# Side-chain requirements for an antibody against a cytochrome c oxidase subunit

A surface that mixes charged and aromatic groups poses a chemical problem: a binder must cover the rings without stranding the charges, which lose water as the interface closes. The site studied here, on a cytochrome c oxidase subunit from Ditrysia, was such a surface, formed by helices and a connecting loop rich in lysine, arginine, glutamate and tyrosine.

Target sequence: MPEMIKSPADIKTAPFDPRFPNQNQTRYCYSSYLDFHRCQKVRGEKYEPCYYFQRCFKSLCPNEWVEKWDSQRAEGTFAGRI

Starting antibody Fv: VH: DVQLQESGPGLVKPSQSLSLTCSVTGYSNTTLVIYNWIRQFPGNKLEWMGYIYGDGYTVYNPSLKNRVSITRDTSKNQFFLKLNSVTAEDTARYYCTRLDLSKEYWGQGTLVTVSA VL: DIVMTQSQKFMSTSVGDRVSITCKASQNIDKALAWYQQKPGQSPKLLIYSASKRETGVPDRFTGSGSGTDFTLTINNMKSEDLADYFCQQQYSSPFTFGAGTKLELK

Modelled complex:
Amino acid sequence: MPEMIKSPADIKTAPFDPRFPNQNQTRYCYSSYLDFHRCQKVRGEKYEPCYYFQRCFKSLCPNEWVEKWDSQRAEGTFAGRI
Amino acid sequence: DVQLQESGPGLVKPSQSLSLTCSVTGYSNTTLVIYNWIRQFPGNKLEWMGYIYGDGYTVYNPSLKNRVSITRDTSKNQFFLKLNSVTAEDTARYYCTRLDLSKEYWGQGTLVTVSA
Amino acid sequence: DIVMTQSQKFMSTSVGDRVSITCKASQNIDKALAWYQQKPGQSPKLLIYSASKRETGVPDRFTGSGSGTDFTLTINNMKSEDLADYFCQQQYSSPFTFGAGTKLELK
Repeated sequence: MPEMIKSPADIKTAPFDPRFPNQNQTRYCYSSYLDFHRCQKVRGEKYEPCYYFQRCFKSLCPNEWVEKWDSQRAEGTFAGRI
Repeated sequence: DVQLQESGPGLVKPSQSLSLTCSVTGYSNTTLVIYNWIRQFPGNKLEWMGYIYGDGYTVYNPSLKNRVSITRDTSKNQFFLKLNSVTAEDTARYYCTRLDLSKEYWGQGTLVTVSA
Repeated sequence: DIVMTQSQKFMSTSVGDRVSITCKASQNIDKALAWYQQKPGQSPKLLIYSASKRETGVPDRFTGSGSGTDFTLTINNMKSEDLADYFCQQQYSSPFTFGAGTKLELK
């Protein structure tokens, strides 16, 4: 399986990835990323409770996924609903 | 819609522990949920005591000097406040609250009196 | 802790008036400020979050303004049901402290 990039459409049926042996961690990673940005959109960038979700996704997500999603949000191509 | 109800003893003796339950009823389909405990003293002063996230992570007001714990029972849709070593200064009306991403819900509050 | 100061404990007003309630933070809290209304015998009700955003169901006669350290809740066209205590709360850094409140009364 050469594809190591997880798309939002595949989140619940993601294939096994030996770098992420717990599929619940992958779902937690993505949901935490969404929750952080949803929280900031509604409550503002300086609303402290949002940053719990940032701590969660930084601990659960591979850096390259976060960098990809950050780039997609900046370009307007991110698939997740925020 | 979500409804919150606080319950527990209304009278607690000094040096004992105060234990309250927040019961949550009604429909909620949200992933971003924060529950708070907030108290209101005689004279109307409000104090945030702490909150618990949907996954159980907690943050507490340091002014409570580690006397406070907030826990939950997801099977009963309840969360709890425990405050140890109470004094008369802990006499207050205790509220539980729920923050969904788009809406904040409050219980009606329960009065707790700390008296010998 | 961040101290939130509501310098006026009581304000006298009349139906139809424009009322402004102020709140000052002891340090910059950006826009992380909420306003609550509390009527006698009731729990507090969120009116404004993020300094200026109205909660669902709050009439548009309630407006919030300010950023940094100085914040204002304005009630345009004051109604009798608006007679209540009003509290600000900072949500920038725990512990999330409240102001002491401002009580609106009829003249």

The heavy (HC) and light (LC) chains were each numbered sequentially, without an antibody numbering scheme. All structures were computed, and each binding outcome is a prediction from the modelled interface, not a measurement. Each mutant was built on, and compared with, the best design so far, termed the working design.

## 1. LC Y92S

With LC Y92S in place, predicted binding was stronger than for the starting design. This CDR-L3 tyrosine had rested against target K46, whereas serine hydrogen-bonded to that residue's backbone. HC D100 and L101 also gained backbone hydrogen bonds to target R43, and LC A32 met target Y47, although HC L99 lost its packing on Y47 and LC S50 its bond to the R43 backbone. Removing the bulky ring may have let the target loop settle differently. The mutant became the working design.

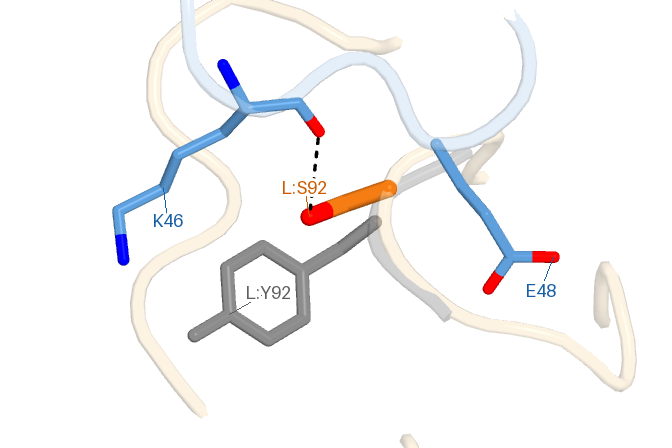
LC Y92S beside target K46 and E48, with the old side chain in gray, the new one in orange and target residues in blue. These views use one predicted model apiece and draw its polar contacts as dashes; the description keeps to bonds found in a majority of the models.

## 2. HC I34Y, Y53F and D100E

The variant combining HC I34Y, Y53F and D100E was predicted to enhance affinity. In CDR-H1, tyrosine preserved the isoleucine's contact with target P49 and added a hydrogen bond to target Y47. In CDR-H2, phenylalanine gave up a hydrogen bond to the P49 backbone but lay against P49 and target Y52. HC E100 retained the backbone bond to target R43, which also gained LC Q91 as a partner. Aromatic rings pack well against proline, a plausible source of the gain, but no substitution was isolated. All three were carried forward.

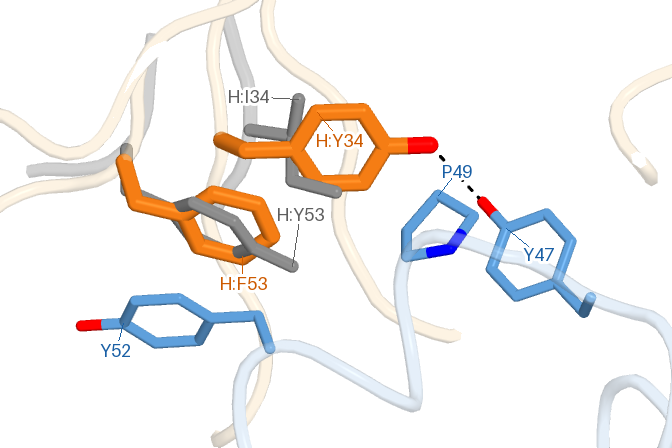
HC Y53F and I34Y with target Y47, P49 and Y52.

## 3. HC Y51R

Relative to the working design, HC Y51R was likely to be severely detrimental to binding. The CDR-H2 tyrosine had hydrogen-bonded to target E48. Arginine might have paired with that carboxylate, yet it only grazed target P49. HC F53 also lost contact with P49, and HC E100 its bond to target R43. A flexible cation apparently could not replace a rigid ring holding its hydroxyl in position, and HC Y51 was retained.

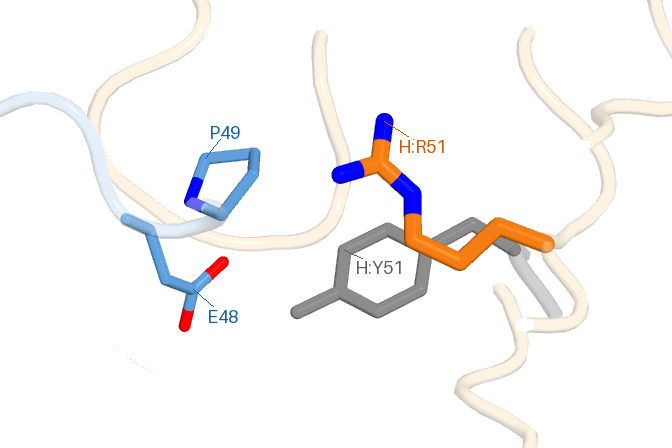
HC Y51R near target E48 and P49.

## 4. HC T31G and F53V with LC I29D

Against the working design, HC T31G and F53V with LC I29D likely lost on binding. HC 31 and LC 29 were marginal contacts before and after, but valine at HC 53 reached only target Y52, where phenylalanine had also covered P49. Hydrogen bonds from HC Y34, Y51 and D55 to target Y47, E48 and Y52, respectively, disappeared. New contacts with P49 from HC L32 and Y34 evidently did not compensate. Losing the ring was a plausible cause, though not a separable one, and the mutant was discarded.

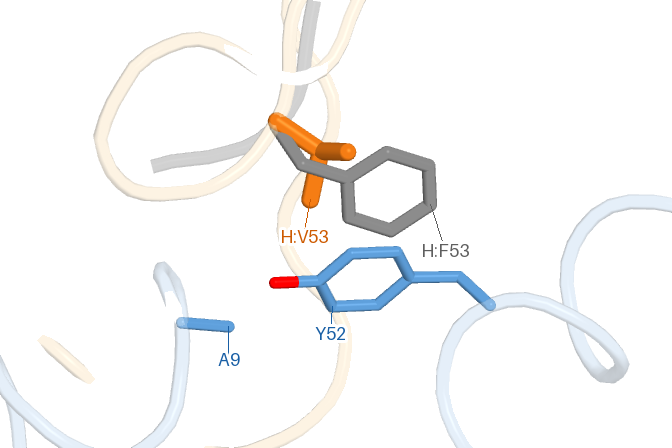
HC F53V with target A9 and Y52, the old binder superimposed on the new pose.

## 5. LC S92G

LC S92G could be called neutral for predicted binding. Glycine gave up the serine's packing and hydrogen bond at target K46, keeping only faint contact with K46 and E48. The earlier benefit of serine therefore probably came more from removing tyrosine than from adding a hydrogen bond. Serine remained in the working design.

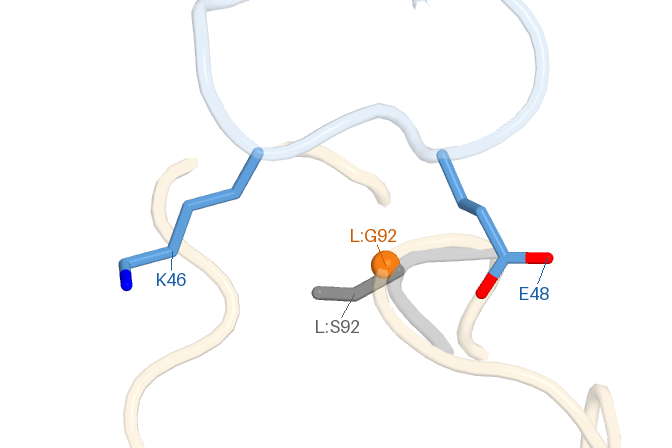
LC S92G beside target K46 and E48.

## 6. HC Y34L and G54E with LC Q91E

When HC Y34L, HC G54E and LC Q91E were introduced, the antibody was predicted to be an essentially unchanged partner. Leucine still covered target P49 but could not hydrogen-bond to Y47, and HC 54 had no stable contact in either form. In CDR-L3, glutamate turned the glutamine's hydrogen bond with target R43 into a salt bridge. Either the bond to Y47 mattered little or its loss was offset. None of the three was adopted.

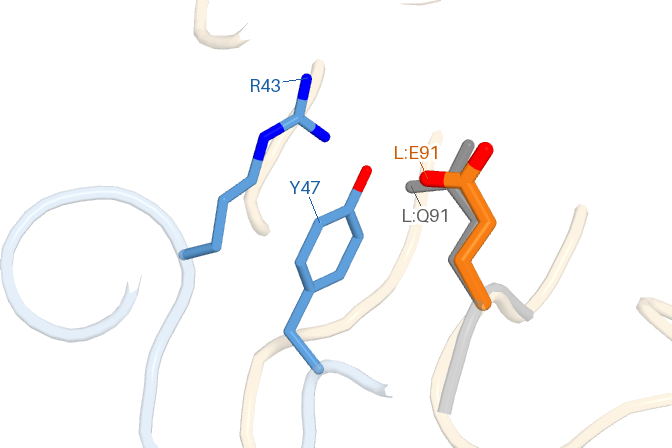
LC Q91E with target R43 and Y47.

## 7. HC L101Q with LC Y49L and S50Y

With HC L101Q, LC Y49L and LC S50Y in place, modelled binding was far weaker. The CDR-H3 leucine had covered target C39 and V42; polar glutamine, less suited to that nonpolar patch, lost C39. Leucine at framework position LC 49 kept contact with target R43 and added V42. Tyrosine at LC 50 traded the serine's hydrogen bond to the V42 backbone for packing against target R43 and G44. LC A32 also lost target Y47, and LC Q91 its bond to R43. Both crowding and poorer nonpolar contact may have contributed, and the set was rejected.

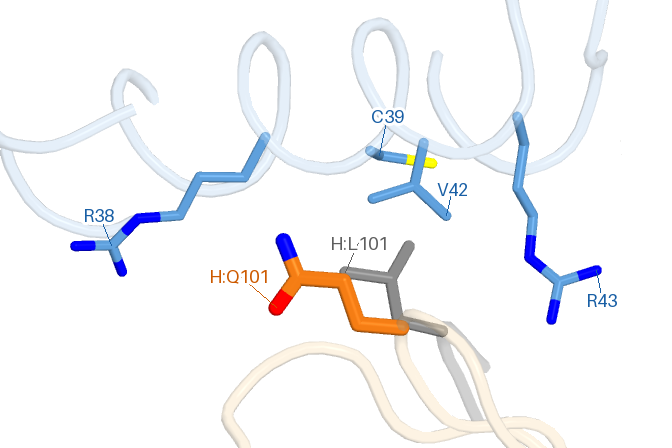
HC L101Q with target R38, C39, V42 and R43.

## 8. LC Q91E

As a single substitution, LC Q91E was computed to be affinity-neutral. The salt bridge to target R43 again replaced a hydrogen bond, while packing against target Y47 and the main-chain bond to target E48 persisted. The cost of desolvating a carboxylate may have cancelled the added attraction. Glutamine was kept at this stage.

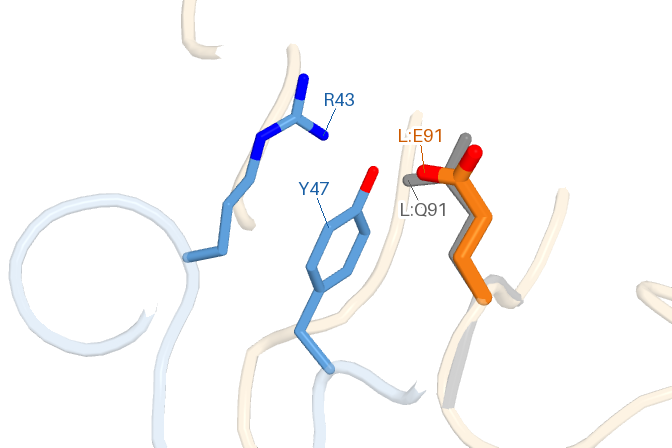
LC Q91E with target R43 and Y47, the old binder overlaid on the new pose.

## 9. HC D55F with LC N28Q and F96H

HC D55F with LC N28Q and F96H was likely neutral for binding. Phenylalanine at HC 55 only brushed target Y52, which aspartate had both packed against and hydrogen-bonded. LC 28 stayed peripheral to target K46. Histidine at LC 96 kept the contact with target P49 and hydrogen-bonded to E48, while LC S94 lost its bonds to E48 and LC Q91 its bond to target R43. These polar contacts thus appeared exchangeable or modest in value, and the working design was unaltered.

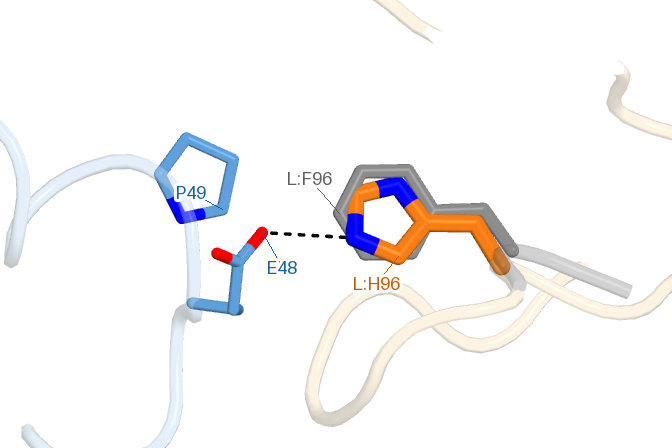
LC F96H with target E48 and P49.

## 10. HC Y57H with LC Y49T and S50A

Against the working design, HC Y57H with LC Y49T and S50A likely lost on binding. HC Y57 had lain against target Y52 and R55, but the smaller histidine scarcely reached R55. Threonine at LC 49 largely withdrew from target R43, and alanine at LC 50 could not hydrogen-bond to the target V42 backbone. The main-chain bond to target E48 passed from LC 91 to LC 92. Each substitution thinned the interface, so the loss may have been cumulative. None was retained.

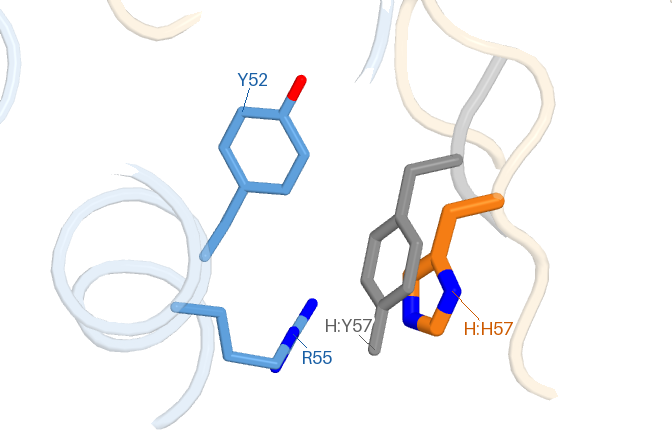
HC Y57H near target Y52 and R55.

## 11. HC Y57F and L101I with LC S92Y

The combination of HC Y57F, HC L101I and LC S92Y could be called a loser for predicted binding. The HC substitutions were conservative: phenylalanine still covered target Y52 and R55, and isoleucine kept target C39 and V42 while adding R38. HC T31 even gained a hydrogen bond to target D35. Restoring tyrosine at LC 92, however, removed the bond to the target K46 backbone, and LC A32 lost target Y47. This partial reversal of the first mutant made the tyrosine the likeliest cause. The set was not adopted.

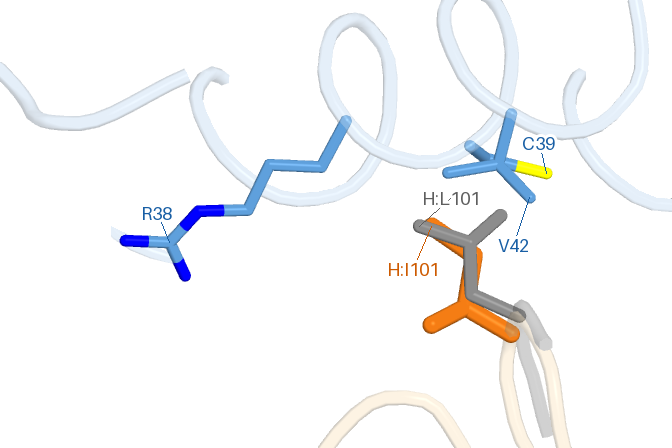
HC L101I with target R38, C39 and V42, the old binder superimposed on the new pose.

## 12. HC T31S and L99V with LC Q91E

When HC T31S, HC L99V and LC Q91E were engineered in, the antibody was predicted to be a tighter partner. Serine in CDR-H1 packed against target D35, which threonine had only skimmed. Valine in CDR-H3 lightly touched target R43 and Y47, much as leucine had touched Y47, and LC E91 formed its salt bridge with R43. Because LC Q91E alone had been neutral, the gain presumably required one or both smaller HC side chains, perhaps together with the salt bridge. The contacts did not resolve this. The mutant became the working design.

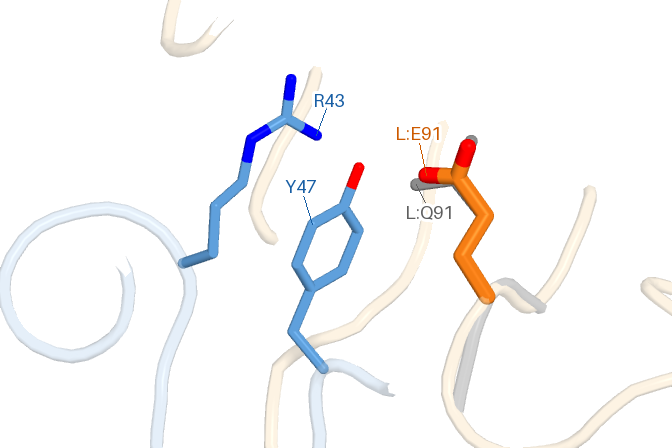
LC Q91E with target R43 and Y47, the old binder aligned to the new pose.

## 13. HC T30S and G54K with LC E55Y

With HC T30S, HC G54K and LC E55Y in place, predicted binding was about the same. None of these positions held a lasting target contact before or after, although HC L32 gained packing against target P49. The charge changes were probably too remote from the interface to matter, and the substitutions were dropped.

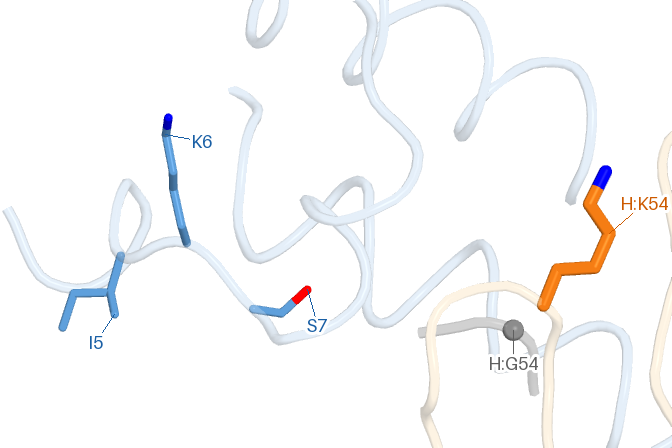
HC G54K shown with target I5, K6 and S7.

## 14. HC S102T and K103G with LC E55Y

The variant carrying HC S102T, HC K103G and LC E55Y was modelled as affinity-neutral. Threonine, like serine, sat at the fringe of target V42 and R43, glycine came just within reach of R43, and LC 55 remained out of contact. HC L32 gained packing on target Y47 as LC S92 lost it on target K46. This end of CDR-H3 seemed to contribute little, and the working design stood.

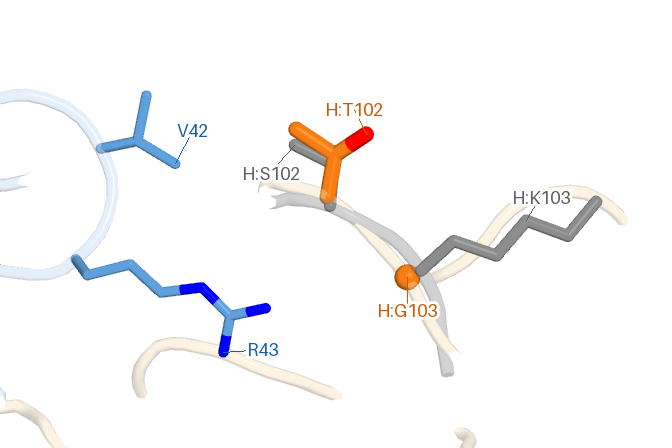
HC S102T and K103G near target V42 and R43.

## 15. HC K103G with LC I29V and D30Y

HC K103G with LC I29V and D30Y was likely neutral for binding. Glycine again grazed target R43, and valine lost the isoleucine's faint contact with target K46. In CDR-L1, tyrosine lay against K46 as aspartate had, while LC N28 and S92 ceased to pack there. The aspartate had formed no salt bridge, which may explain why its charge seemed dispensable. Nothing was carried forward.

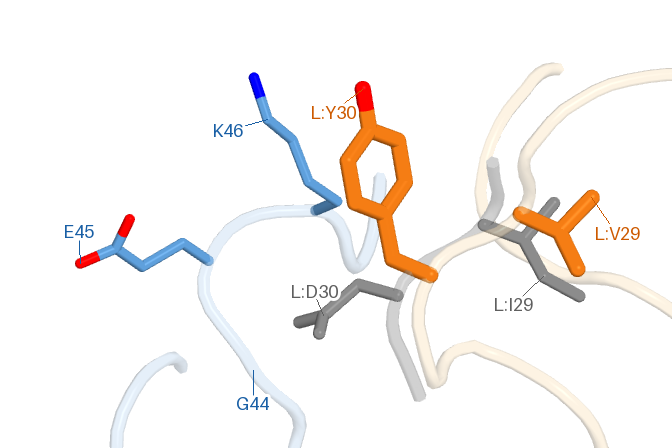
LC D30Y and I29V with target G44, E45 and K46.

## 16. HC S28D, Y34F and Y35R

Against the working design, HC S28D, Y34F and Y35R likely lost heavily on binding. Phenylalanine kept target P49 but lacked the hydroxyl for Y47, and neither HC 28 nor HC 35 made a persistent target contact. The pose shifted: HC F53 moved from target P49 to target F53, and HC D55 lost target Y52. Since leucine at HC 34 had been tolerated in another combination, the missing hydroxyl seemed an insufficient explanation. Arginine at HC 35, where side chains usually face the HC–LC junction, may have disturbed the support for the loops. The mutant was rejected.

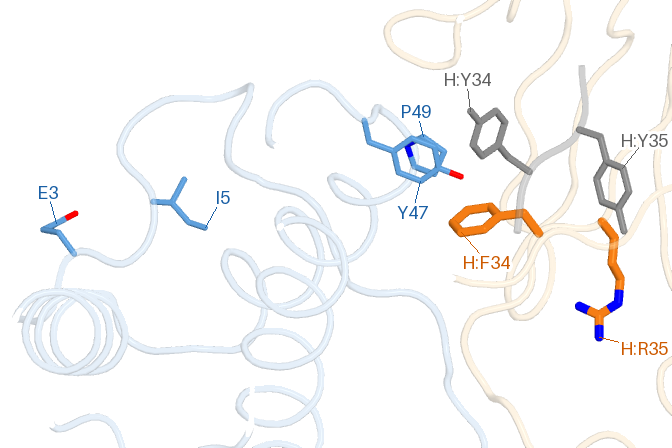
HC Y34F and Y35R with target E3, I5, Y47 and P49.

## 17. LC S94L

LC S94L could be called neutral for predicted binding. The CDR-L3 serine had hydrogen-bonded to target E48 through both side chain and backbone. Leucine packed against E48 instead, and HC Y51 added packing there too. Nonpolar contact apparently made up for the lost bonds, and serine was retained.

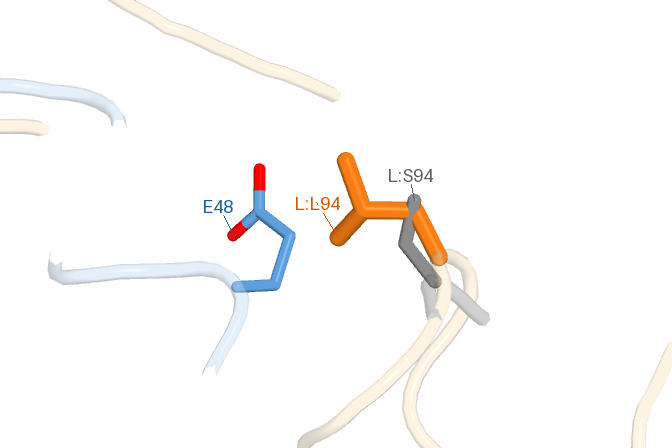
LC S94L beside target E48.

## The final design and the requirements of the site

The best design overall was mutant 12, which carried HC T31S, I34Y, Y53F, L99V and D100E with LC Q91E and Y92S. Its modelled interface was confident, and its predicted binding far exceeded that of the starting antibody.

Final sequence: VH: DVQLQESGPGLVKPSQSLSLTCSVTGYSNTSLVYYNWIRQFPGNKLEWMGYIFGDGYTVYNPSLKNRVSITRDTSKNQFFLKLNSVTAEDTARYYCTRVELSKEYWGQGTLVTVSA VL: DIVMTQSQKFMSTSVGDRVSITCKASQNIDKALAWYQQKPGQSPKLLIYSASKRETGVPDRFTGSGSGTDFTLTINNMKSEDLADYFCQQESSSPFTFGAGTKLELK

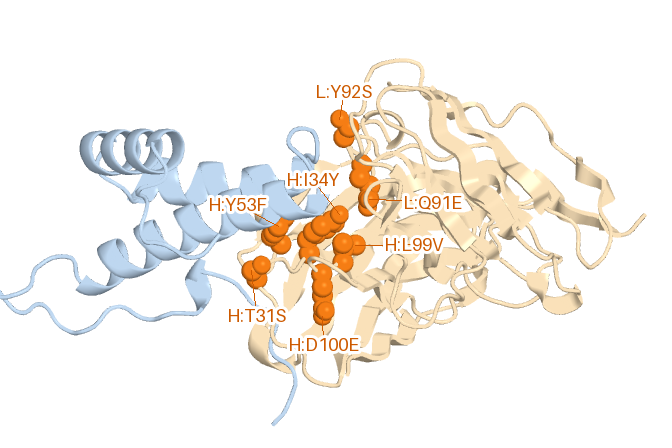
The final complex, with the target in pale blue, the binder in pale orange and side chains differing from the start as orange spheres.

The predictions favored an interface built around target R43, Y47, E48, P49 and Y52. On one side, they favored tyrosine at HC 51 to engage E48, a ring at HC 53 over P49 and Y52, tyrosine at HC 57 against Y52 and R55, and tyrosine or perhaps leucine at HC 34 against P49. On the other, they favored leucine at HC 101 over target C39 and V42, tyrosine at LC 49 against R43, serine at LC 50 for the V42 backbone, and glutamine or glutamate at LC 91 facing R43. A small residue suited LC 92 beside target K46, and smaller side chains at HC 31 and 99 accompanied a further predicted gain. Apart from HC 51 and LC 91 and 92, these preferences were inferred from combined substitutions.

The models argued against arginine at HC 51 and tyrosine at LC 92 and, less directly, against arginine at HC 35, a polar HC 101, a bulky LC 50, and shrinking the rings at HC 53, HC 57 or LC 49. Peripheral positions were tolerant, and an individual salt bridge or hydrogen bond often made little predicted difference. Overall, the predictions favored well-fitted aromatic and nonpolar contacts, with room left for the target loop.